Client: My target is an SRPBCC domain-containing protein from Actinomycetota, possibly just one domain of it. What site does my nanobody face?

Target sequence: MAENLAALRFTRRYGASLEEVWQVLTDPASISRWLGPPADVDARMRTVEPGRVLELDWTRRGEGGSLVRLELAPDGAGTVLVLDHSRLEARVCMGYFGFWTPRLDRFGAELREGRR

Starting nanobody: EVQLVESGGGVVQPGGSLRLSCAASGFTVSNVSTYWYRQAAGIERELIATISWYGSPHYVDSVKGRFTISRDNSENTMYLQMNSLRAEDTGLYYCARPLQERWGAIYWGQGTLVTVSS

A model of the two together, with the target as the first chain:
């Protein structure tokens, strides 16, 4: 049953430190700007390891529950972010490629503004 | 259970000072970002100061240079020192943190009232 689920993975490299990236990932005002108000999404905390892992139970109207895992690792003075969106129904998987791509671009922009 | 309890509000003359406290329980203040918001009558809550999870303070322009956010990790308490208070600083002051259960949401304290009047 679970073996028919799909997943997406995004990897992004940022000049900002782990501390700064974690701040933008978890600050509600920042989230509102880069993620936006995603209609009918309920993202509940599953695992929180500050500066390293944010894992969310992701529920959206019309979908089965899925899992979003954000993992941070050092990249010199900067940070690598890996976003895994897994346990997705195949029918919605391509929609999430279009969902995350522009939002991760805005996430990068948010980090540059926060450095001021 | 997470709790945030504000205290230290009161009535003060313009130019005066107040120190607000936010006692935290159910979590460690040094592990999360914490905030001060204020709300004047008929207006939405306004973020005024942040202390990031890694300890860096940030302020909106209207309070910069007058207000100082800080925390005392041994007392698990956040503070807002407010100097050179003005009539427009009157309002209900809330401490806040990211909600533990839902990404992007805010957990609010009960608020403490600050009145700046001559």
């Amino acid at each position: 049953m679970a073996e028919n689920l799909a997943a997406l993975r995004f990897t992004r490299r940022y000049g900002a430190s782990l501390e700064e990236v974690w701040q933008v990932l978890t600050d509600p005002a920042s989230i509102s700007r880069w993620l936006g108000p995603p209609a009918d999404v309920d993202a509940r905390m599953r695992t929180v390891e500050p500066g390293r892992v944010l894992e969310l139970d992701w529920t959206r109207r019309g979908e089965g529950g899925s899992l979003v895992r954000l993992e941070l690792a050092p990249d010199g003075a900067g940070t690598v972010l890996v976003l895994d969106h897994s346990r997705l129904e195949a029918r919605v998987c391509m929609g999430y490629f279009g969902f995350w791509t522009p939002r991760l671009d805005r996430f990068g922009a948010e980090l540059r503004e926060g450095r001021r | 259970e997470v709790q945030l309890v504000e205290s230290g509000g009161g009535v003060v003359q313009p130019g005066g000072s107040l120190r607000l406290s936010c006692a935290a329980s159910g979590f460690t203040v040094s592990n999360v970002s914490t905030y001060w918001y204020r709300q004047a009558a008929g207006i939405e809550r306004e973020l005024i100061a942040t202390i990031s999870w890694y300890g860096s303070p940030h302020y909106v322009d209207s309070v910069k240079g007058r207000f100082t956010i800080s925390r005392d990790n041994s007392e698990n308490t956040m503070y807002l020192q407010m100097n050179s208070l003005r009539a427009e600083d009157t309002g209900l002051y809330y401490c806040a943190r990211p909600l533990q259960e839902r990404w992007g949401a805010i957990y609010w304290g009960q608020g403490t009232l600050v009145t700046v009047s001559s």

Consultant: It faces a helical stretch running from target Glu19 to Leu35, along with neighbouring strands that include target Ala43 and Met45. The structures and binding outcomes I describe are all computed predictions rather than measurements. Numbering runs sequentially along each chain, with no antibody scheme, and every replacement is in the binder.

Client: What would you expect from asparagine in place of Glu101 and phenylalanine in place of Arg102?

Consultant: Expect much weaker binding. In the starting CDR3 loop, Glu101 makes a backbone-to-backbone hydrogen bond with target Met45, while Arg102 forms a salt bridge with target Asp42 and bonds to the backbone of target Val41. Phenylalanine's side chain can do neither, which may matter, but the variant has no reliable pose to inspect. The starting design remains the current lead.

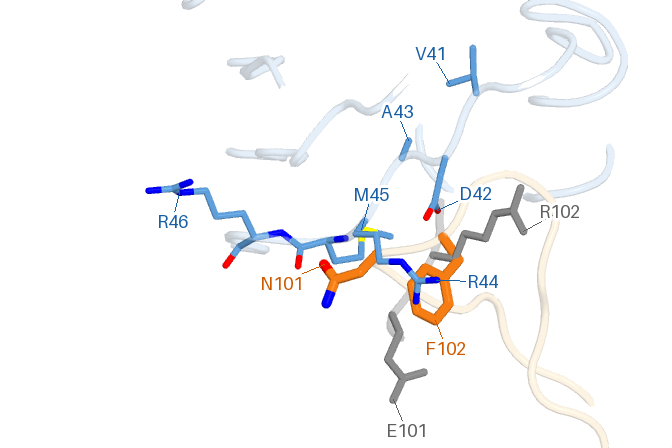
Asparagine at 101 and phenylalanine at 102 are laid onto the earlier pose beside target Val41 through Arg46, with old side chains gray, new ones orange and target residues blue. Here and below, any dashes link polar atoms that lie close in one sampled model; the description keeps to bonds found in a majority of the models.

Client: With proline in place of Gln100 and tyrosine in place of Ile106, would binding suffer?

Consultant: No, predicted binding improves, and this becomes the current lead. In CDR3, position 100 only grazes target Met45 either way. Tyr106 rests against target Pro28 as isoleucine does, though binder Tyr35 loses its contact there. Proline may stiffen the loop, and an aromatic ring may suit target Pro28, but I cannot credit either separately.

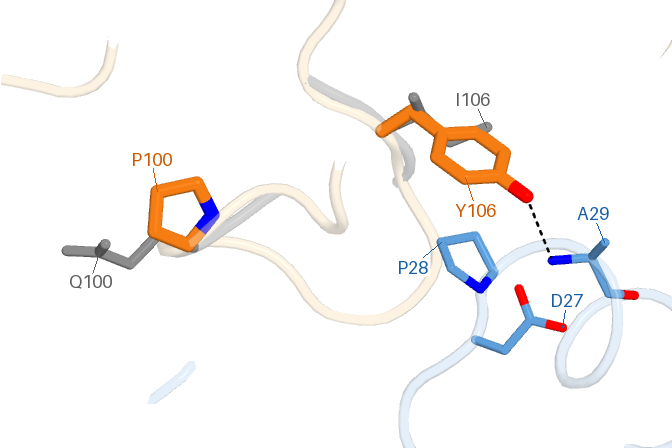
Proline at 100 and tyrosine at 106 are shown with target Asp27, Pro28 and Ala29.

Client: I'm curious whether alanine in place of Ser52 and tryptophan in place of Glu101 leave the target bound more firmly.

Consultant: No, far less firmly in the prediction, with no dependable pose. In the current lead, Ser52 in CDR2 brushes target Gln23, and Glu101 pairs with the backbone of target Met45. A bulky tryptophan might disturb that pairing, though the alanine could also contribute.

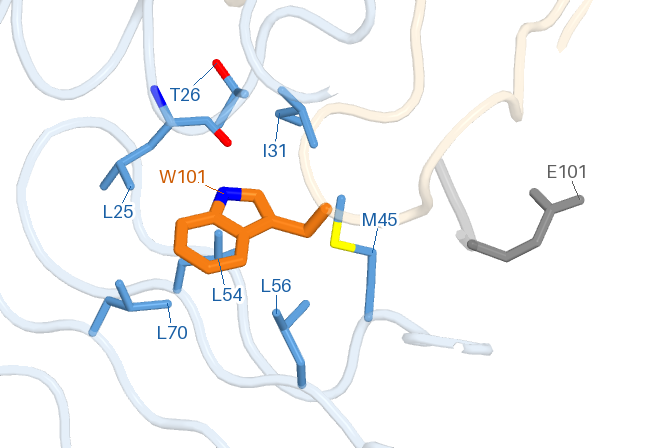
Tryptophan at 101 is laid onto the earlier pose near target Leu25, Ile31, Met45 and Leu54.

Client: I'm deciding whether to order the variant with alanine in place of Thr50. Does it bind better or worse than the current lead?

Consultant: Worse; predicted binding drops sharply, and the binder's placement becomes uncertain. Thr50 in CDR2 hardly reaches target Gln23, so its contacts don't explain this. Its branched side chain might support the binder's own structure.

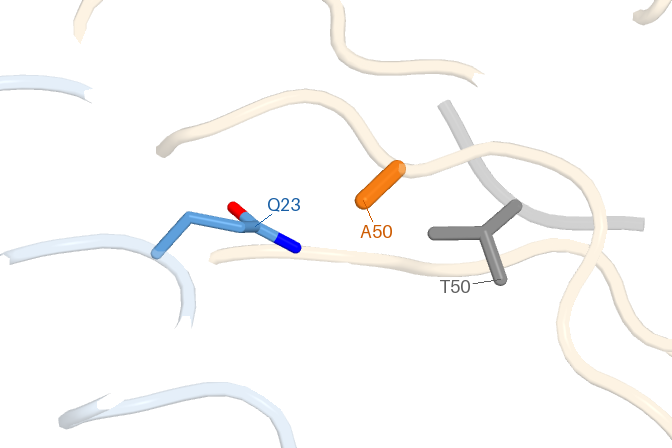
Alanine in place of Thr50 is shown with target Gln23.

Client: Quick question: do lysine in place of Arg102 and asparagine in place of Tyr106 improve binding?

Consultant: No, modelled binding is far worse, with no convincing pose. Arg102 pairs with target Asp42 while lying near the like charge of target Arg44, and Tyr106 covers target Pro28. Lysine keeps the positive charge, so the cost may lie in losing arginine's shape, tyrosine's ring or both.

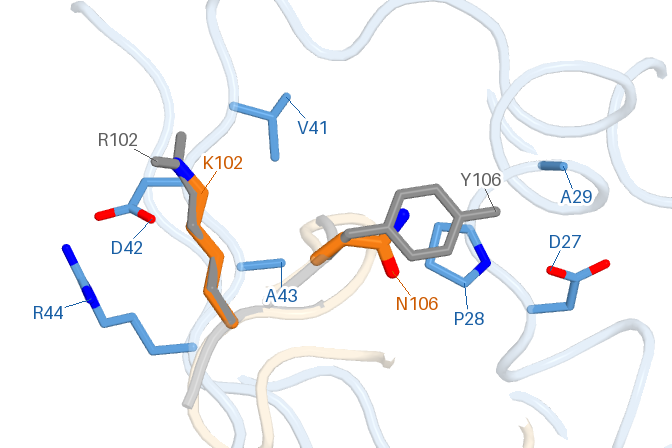
Lysine at 102 and asparagine at 106 appear with target Asp27 through Ala29 and Val41 through Arg44.

Client: Is the variant with histidine in place of both Ser52 and Trp53 a poorer binder?

Consultant: Yes, it is predicted to be much poorer. His52 gains a hydrogen bond and packing with target Gln23, but His53 holds no lasting contact. Trp53, in CDR2, bonds to the backbone of target Glu19 and lies against target Glu19, Trp22, Gln23, Pro50 and Gly51. Losing that broad coverage probably outweighs the gain next door.

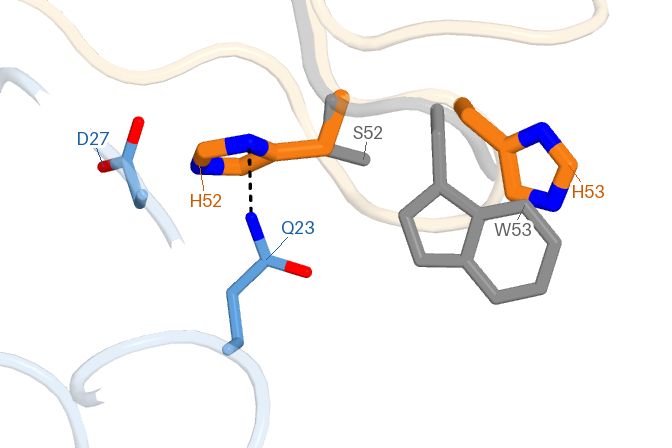
Histidines at 52 and 53 appear with target Gln23 and Asp27, with the old binder laid onto the new pose.

Client: What would you expect from methionine in place of Thr34?

Consultant: Expect roughly unchanged binding. Neither side chain at this CDR1 position keeps contact with the target, which may explain the indifference. The current lead keeps threonine.

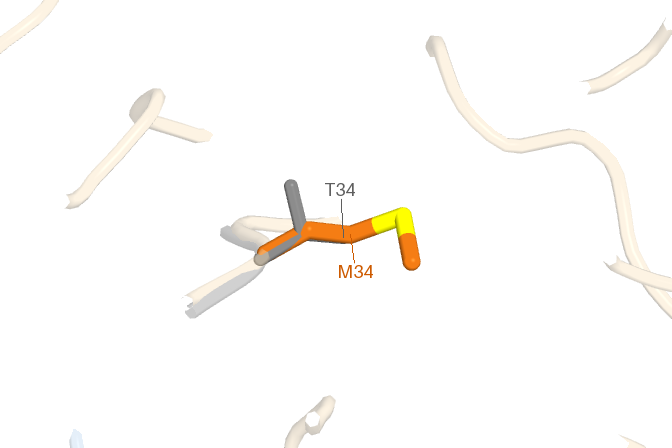
Methionine in place of Thr34 is shown, with no target residue close enough to draw.

Client: If tyrosine went in place of Ser52, would binding suffer?

Consultant: No, computed binding improves, making this the current lead. Where serine only skims target Gln23, tyrosine packs against it, and binder Tyr35 gains a hydrogen bond to the same glutamine. The ring may help hold that flexible side chain where it can bond.

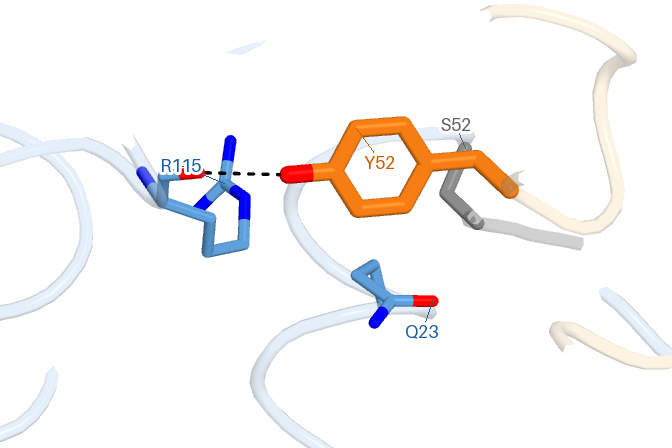
Tyrosine in place of Ser52 is shown with target Gln23 and Arg115.

Client: I'd appreciate your view on aspartate in place of Tyr54 with leucine in place of Tyr106. Is the target held more firmly?

Consultant: No, much less firmly, as modelled. In CDR2, Tyr54 leans on target Glu19; aspartate loses that contact and may be repelled by the acid. In the current lead, Tyr106 also hydrogen-bonds to target Asp27 and the backbone of target Ala29, whereas leucine, lacking a hydroxyl, keeps only the packing on target Pro28. Binder Tyr35 loses its bond to target Gln23, and binder Trp53 loses its bond to target Glu19 and its contact with target Trp22.

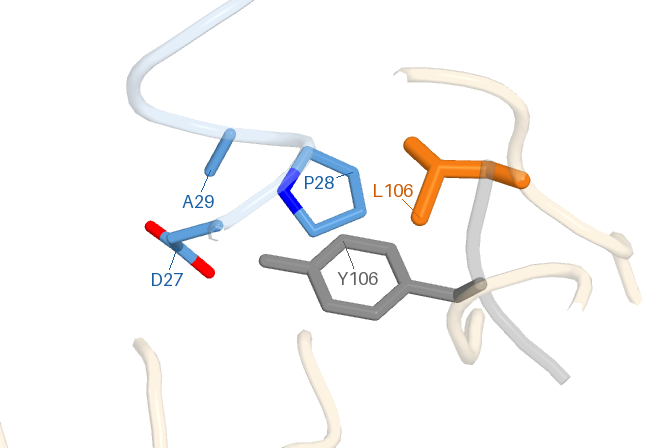
Leucine in place of Tyr106 is shown with target Asp27, Pro28 and Ala29.

Client: I'm considering ordering asparagine in place of Trp53 with glutamine in place of Pro98. Better or worse?

Consultant: Worse; predicted binding falls steeply, and no trustworthy pose emerges. The variant gives up the large ring spanning target Trp22 and Pro50, plus the CDR3 proline that sits against target Pro28. Flexible polar side chains probably substitute poorly, though their effects cannot be separated here.

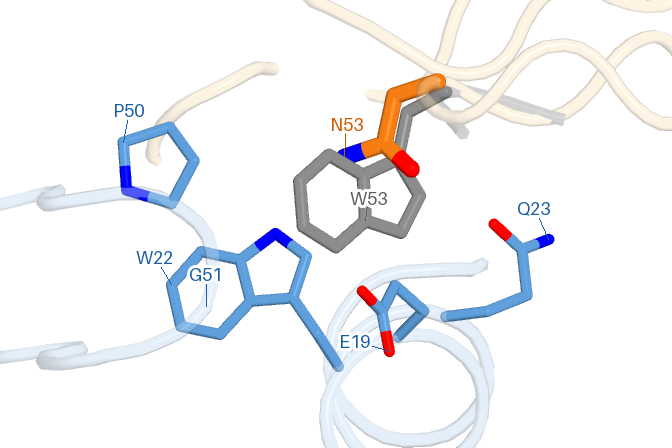
Asparagine at 53 is laid onto the earlier pose among target Glu19, Trp22, Gln23, Pro50 and Gly51.

Client: Do histidine in place of Tyr35 and serine in place of Trp53 make it bind better?

Consultant: No, it is expected to bind far worse, and its position is unresolved. Tyr35 in CDR1 hydrogen-bonds to target Gln23 and Asp27, and histidine may be too short to reach both. Serine, meanwhile, offers little of the surface that Trp53 lays against the target.

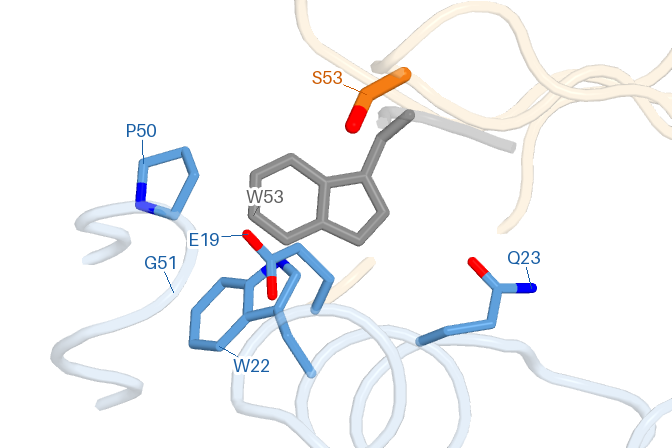
Serine at 53 is laid onto the earlier pose among target Glu19, Trp22, Gln23, Pro50 and Gly51.

Client: Is the variant with serine in place of Tyr35 and glutamate in place of His58 poorer than the current lead?

Consultant: Yes, far poorer by prediction, without a settled pose. His58 in CDR2 only brushes target Arg115 and Arg116. Glutamate might seem suited to those positive charges, but any attraction fails to rescue the pair. I suspect serine falls short of Tyr35's bonding partners, although that replacement isn't isolated.

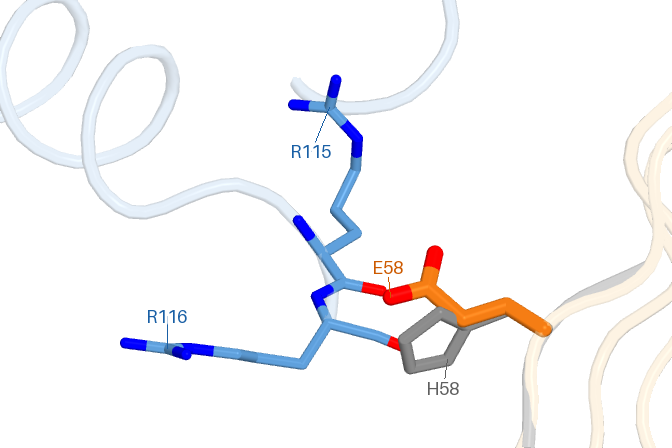
Glutamate at 58 is laid onto the earlier pose near target Arg115 and Arg116.

Client: What should I expect from tyrosine in place of His58 and isoleucine in place of Trp103?

Consultant: Expect much weaker binding, with no reliable placement. Trp103 in CDR3 nestles among target Ile31, Trp34, Leu35, Ala43, Met45, Leu54, Leu56 and Trp58. Its side chain bonds to the backbone of target Leu25, and its own backbone pairs with target Ala43. Isoleucine is smaller and has no ring nitrogen to donate that side-chain bond, a likelier cause than the change at peripheral His58.

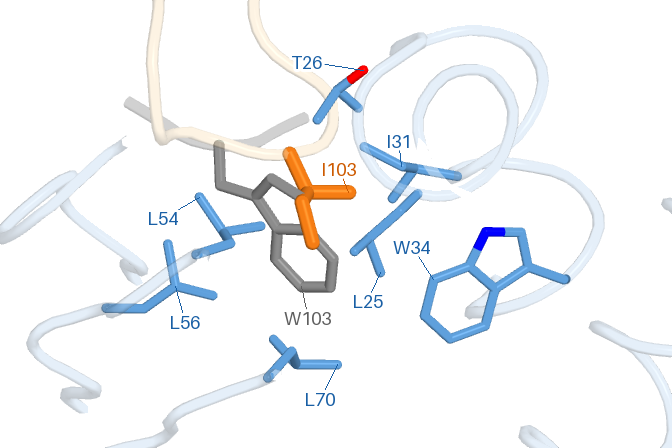
Isoleucine at 103 is laid onto the earlier pose near target Leu25, Ile31, Trp34, Leu54 and Leu56.

Client: Would binding suffer with methionine in place of Thr34 and histidine in place of Leu99?

Consultant: No, modelled binding improves, and both replacements enter the current lead. Position 34 still has no steady contact, and position 99 in CDR3 only grazes target Met45 either way. Binder Arg102 trades its salt bridge with target Asp42 for packing against target Arg44. Methionine alone is neutral in an earlier lead, which points toward histidine or the combination, but the contacts offer no clear explanation.

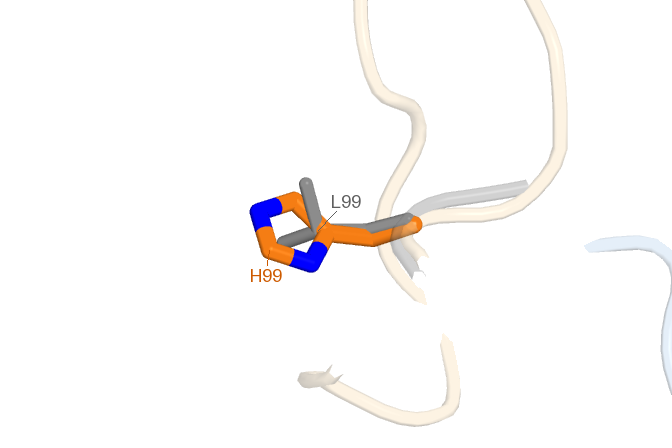
Histidine in place of Leu99 is shown, with no target residue close enough to draw.

Client: I wonder whether methionine in place of Tyr52 and histidine in place of Tyr106 hold the target more firmly.

Consultant: No, far less firmly by prediction, and the pose is uncertain. Tyr52 rests on target Gln23, while Tyr106 covers target Pro28 and bonds to target Asp27 and Ala29. Methionine lacks the flat ring and histidine lacks the hydroxyl's reach, so either could be responsible.

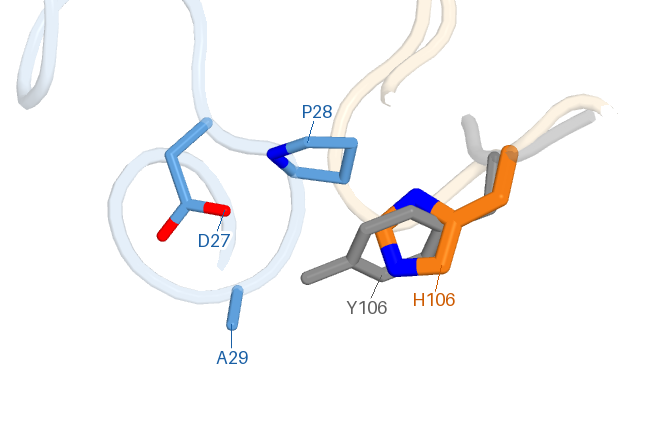
Histidine at 106 is laid onto the earlier pose beside target Asp27, Pro28 and Ala29.

Client: Before I order arginine in place of Tyr35 with glutamate in place of Gly104, is that better or worse?

Consultant: Worse; computed binding drops greatly, and the binder sits differently. Arg35 finds no steady partner, so the bonds to target Gln23 and Asp27 disappear. Gly104 in CDR3 lightly touches target Pro28 and Ile31, whereas glutamate packs against target Arg61 and forms a salt bridge with it. That new pairing apparently cannot make up for the lost arrangement.

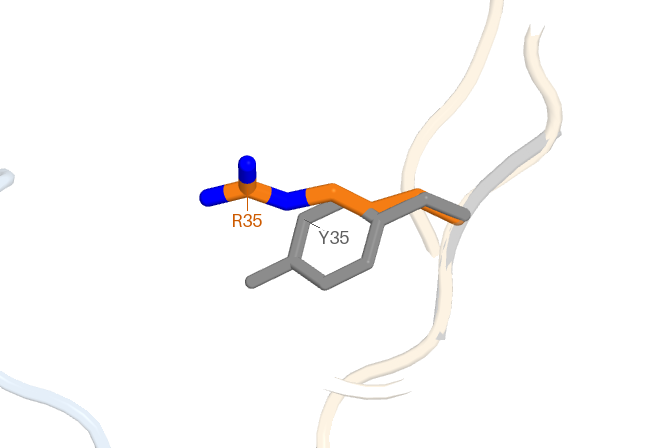
Arginine in place of Tyr35 is shown with the old binder laid onto the new pose and no target residue close enough to draw.

Client: Briefly, does valine in place of Trp103 improve binding?

Consultant: No, predicted binding is far worse. Valine touches target Pro37, Ala43 and Met45 but loses both hydrogen bonds and most of the hydrophobic pocket. Binder Arg102 also leaves target Arg44. As a lone replacement, this suggests that being hydrophobic is not enough here without tryptophan's size or bonding.

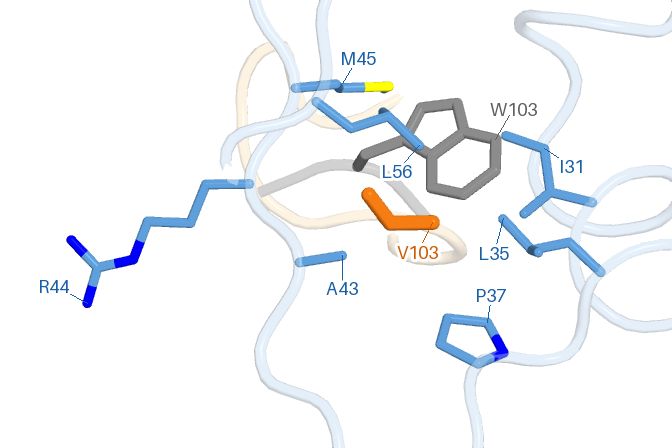
Valine in place of Trp103 appears with target residues including Ile31, Pro37, Ala43 and Met45.

Client: Is the variant with tyrosine in place of Glu101 a poorer binder?

Consultant: No, it is predicted to be equivalent, so the current lead stays. The bond to target Met45 persists, presumably because it uses only backbone atoms. That makes lost charge or bulk alone a doubtful explanation for the earlier pairs with asparagine or tryptophan here.

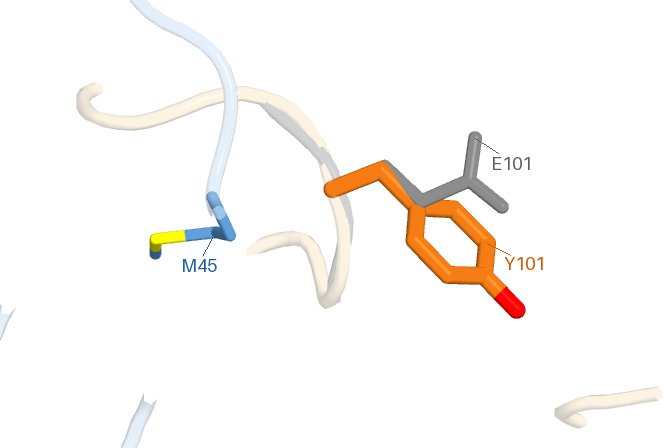
Tyrosine in place of Glu101 is shown with target Met45.

Client: What would you expect from tyrosine in place of Asn31?

Consultant: Expect about the same binding, and no change of lead. Either residue at this CDR1 position merely skims target Pro50, so the larger ring seems to find nothing extra to hold.

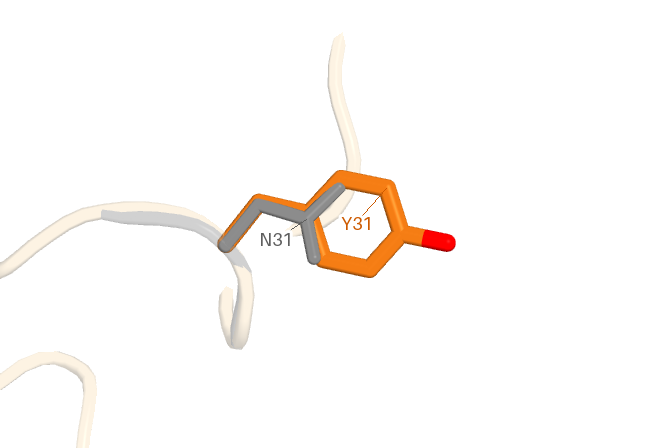
Tyrosine in place of Asn31 is shown, with no target residue close enough to draw.

Client: Which design ranks best overall?

Consultant: The one carrying Met34, Tyr52, His99, Pro100 and Tyr106. It is predicted to bind far better than the starting design, with a confidently modelled interface.

Its sequence is: EVQLVESGGGVVQPGGSLRLSCAASGFTVSNVSMYWYRQAAGIERELIATIYWYGSPHYVDSVKGRFTISRDNSENTMYLQMNSLRAEDTGLYYCARPHPERWGAYYWGQGTLVTVSS

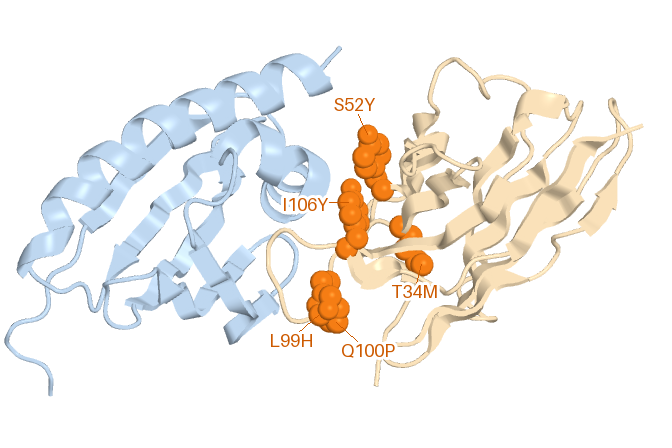
The whole final complex shows the target in pale blue and the binder in pale orange, with side chains that differ from the start as orange spheres.

Client: So what does this target want from a binder?

Consultant: The predictions favor two tryptophan anchors: binder Trp103 in the hydrophobic pocket between helix and strands, and binder Trp53 across target Glu19, Trp22 and Pro50. They also favor tyrosines along the helical stretch. Binder Tyr35 bonds to target Gln23 and Asp27, binder Tyr52 packs on that glutamine while binder Ser33 bonds to it, and binder Tyr106 covers target Pro28 and bonds on either side of it. Binder Tyr54, Pro98 and Arg102 add packing. Binder position 101 contributes through its backbone and, like position 31, tolerates tyrosine.

The predictions argue against shrinking the anchors or trading those tyrosines for shorter or charged residues, although much of that evidence comes from paired replacements. They also argue against alanine at binder Thr50, a reminder that a residue with little target contact is not necessarily free to change.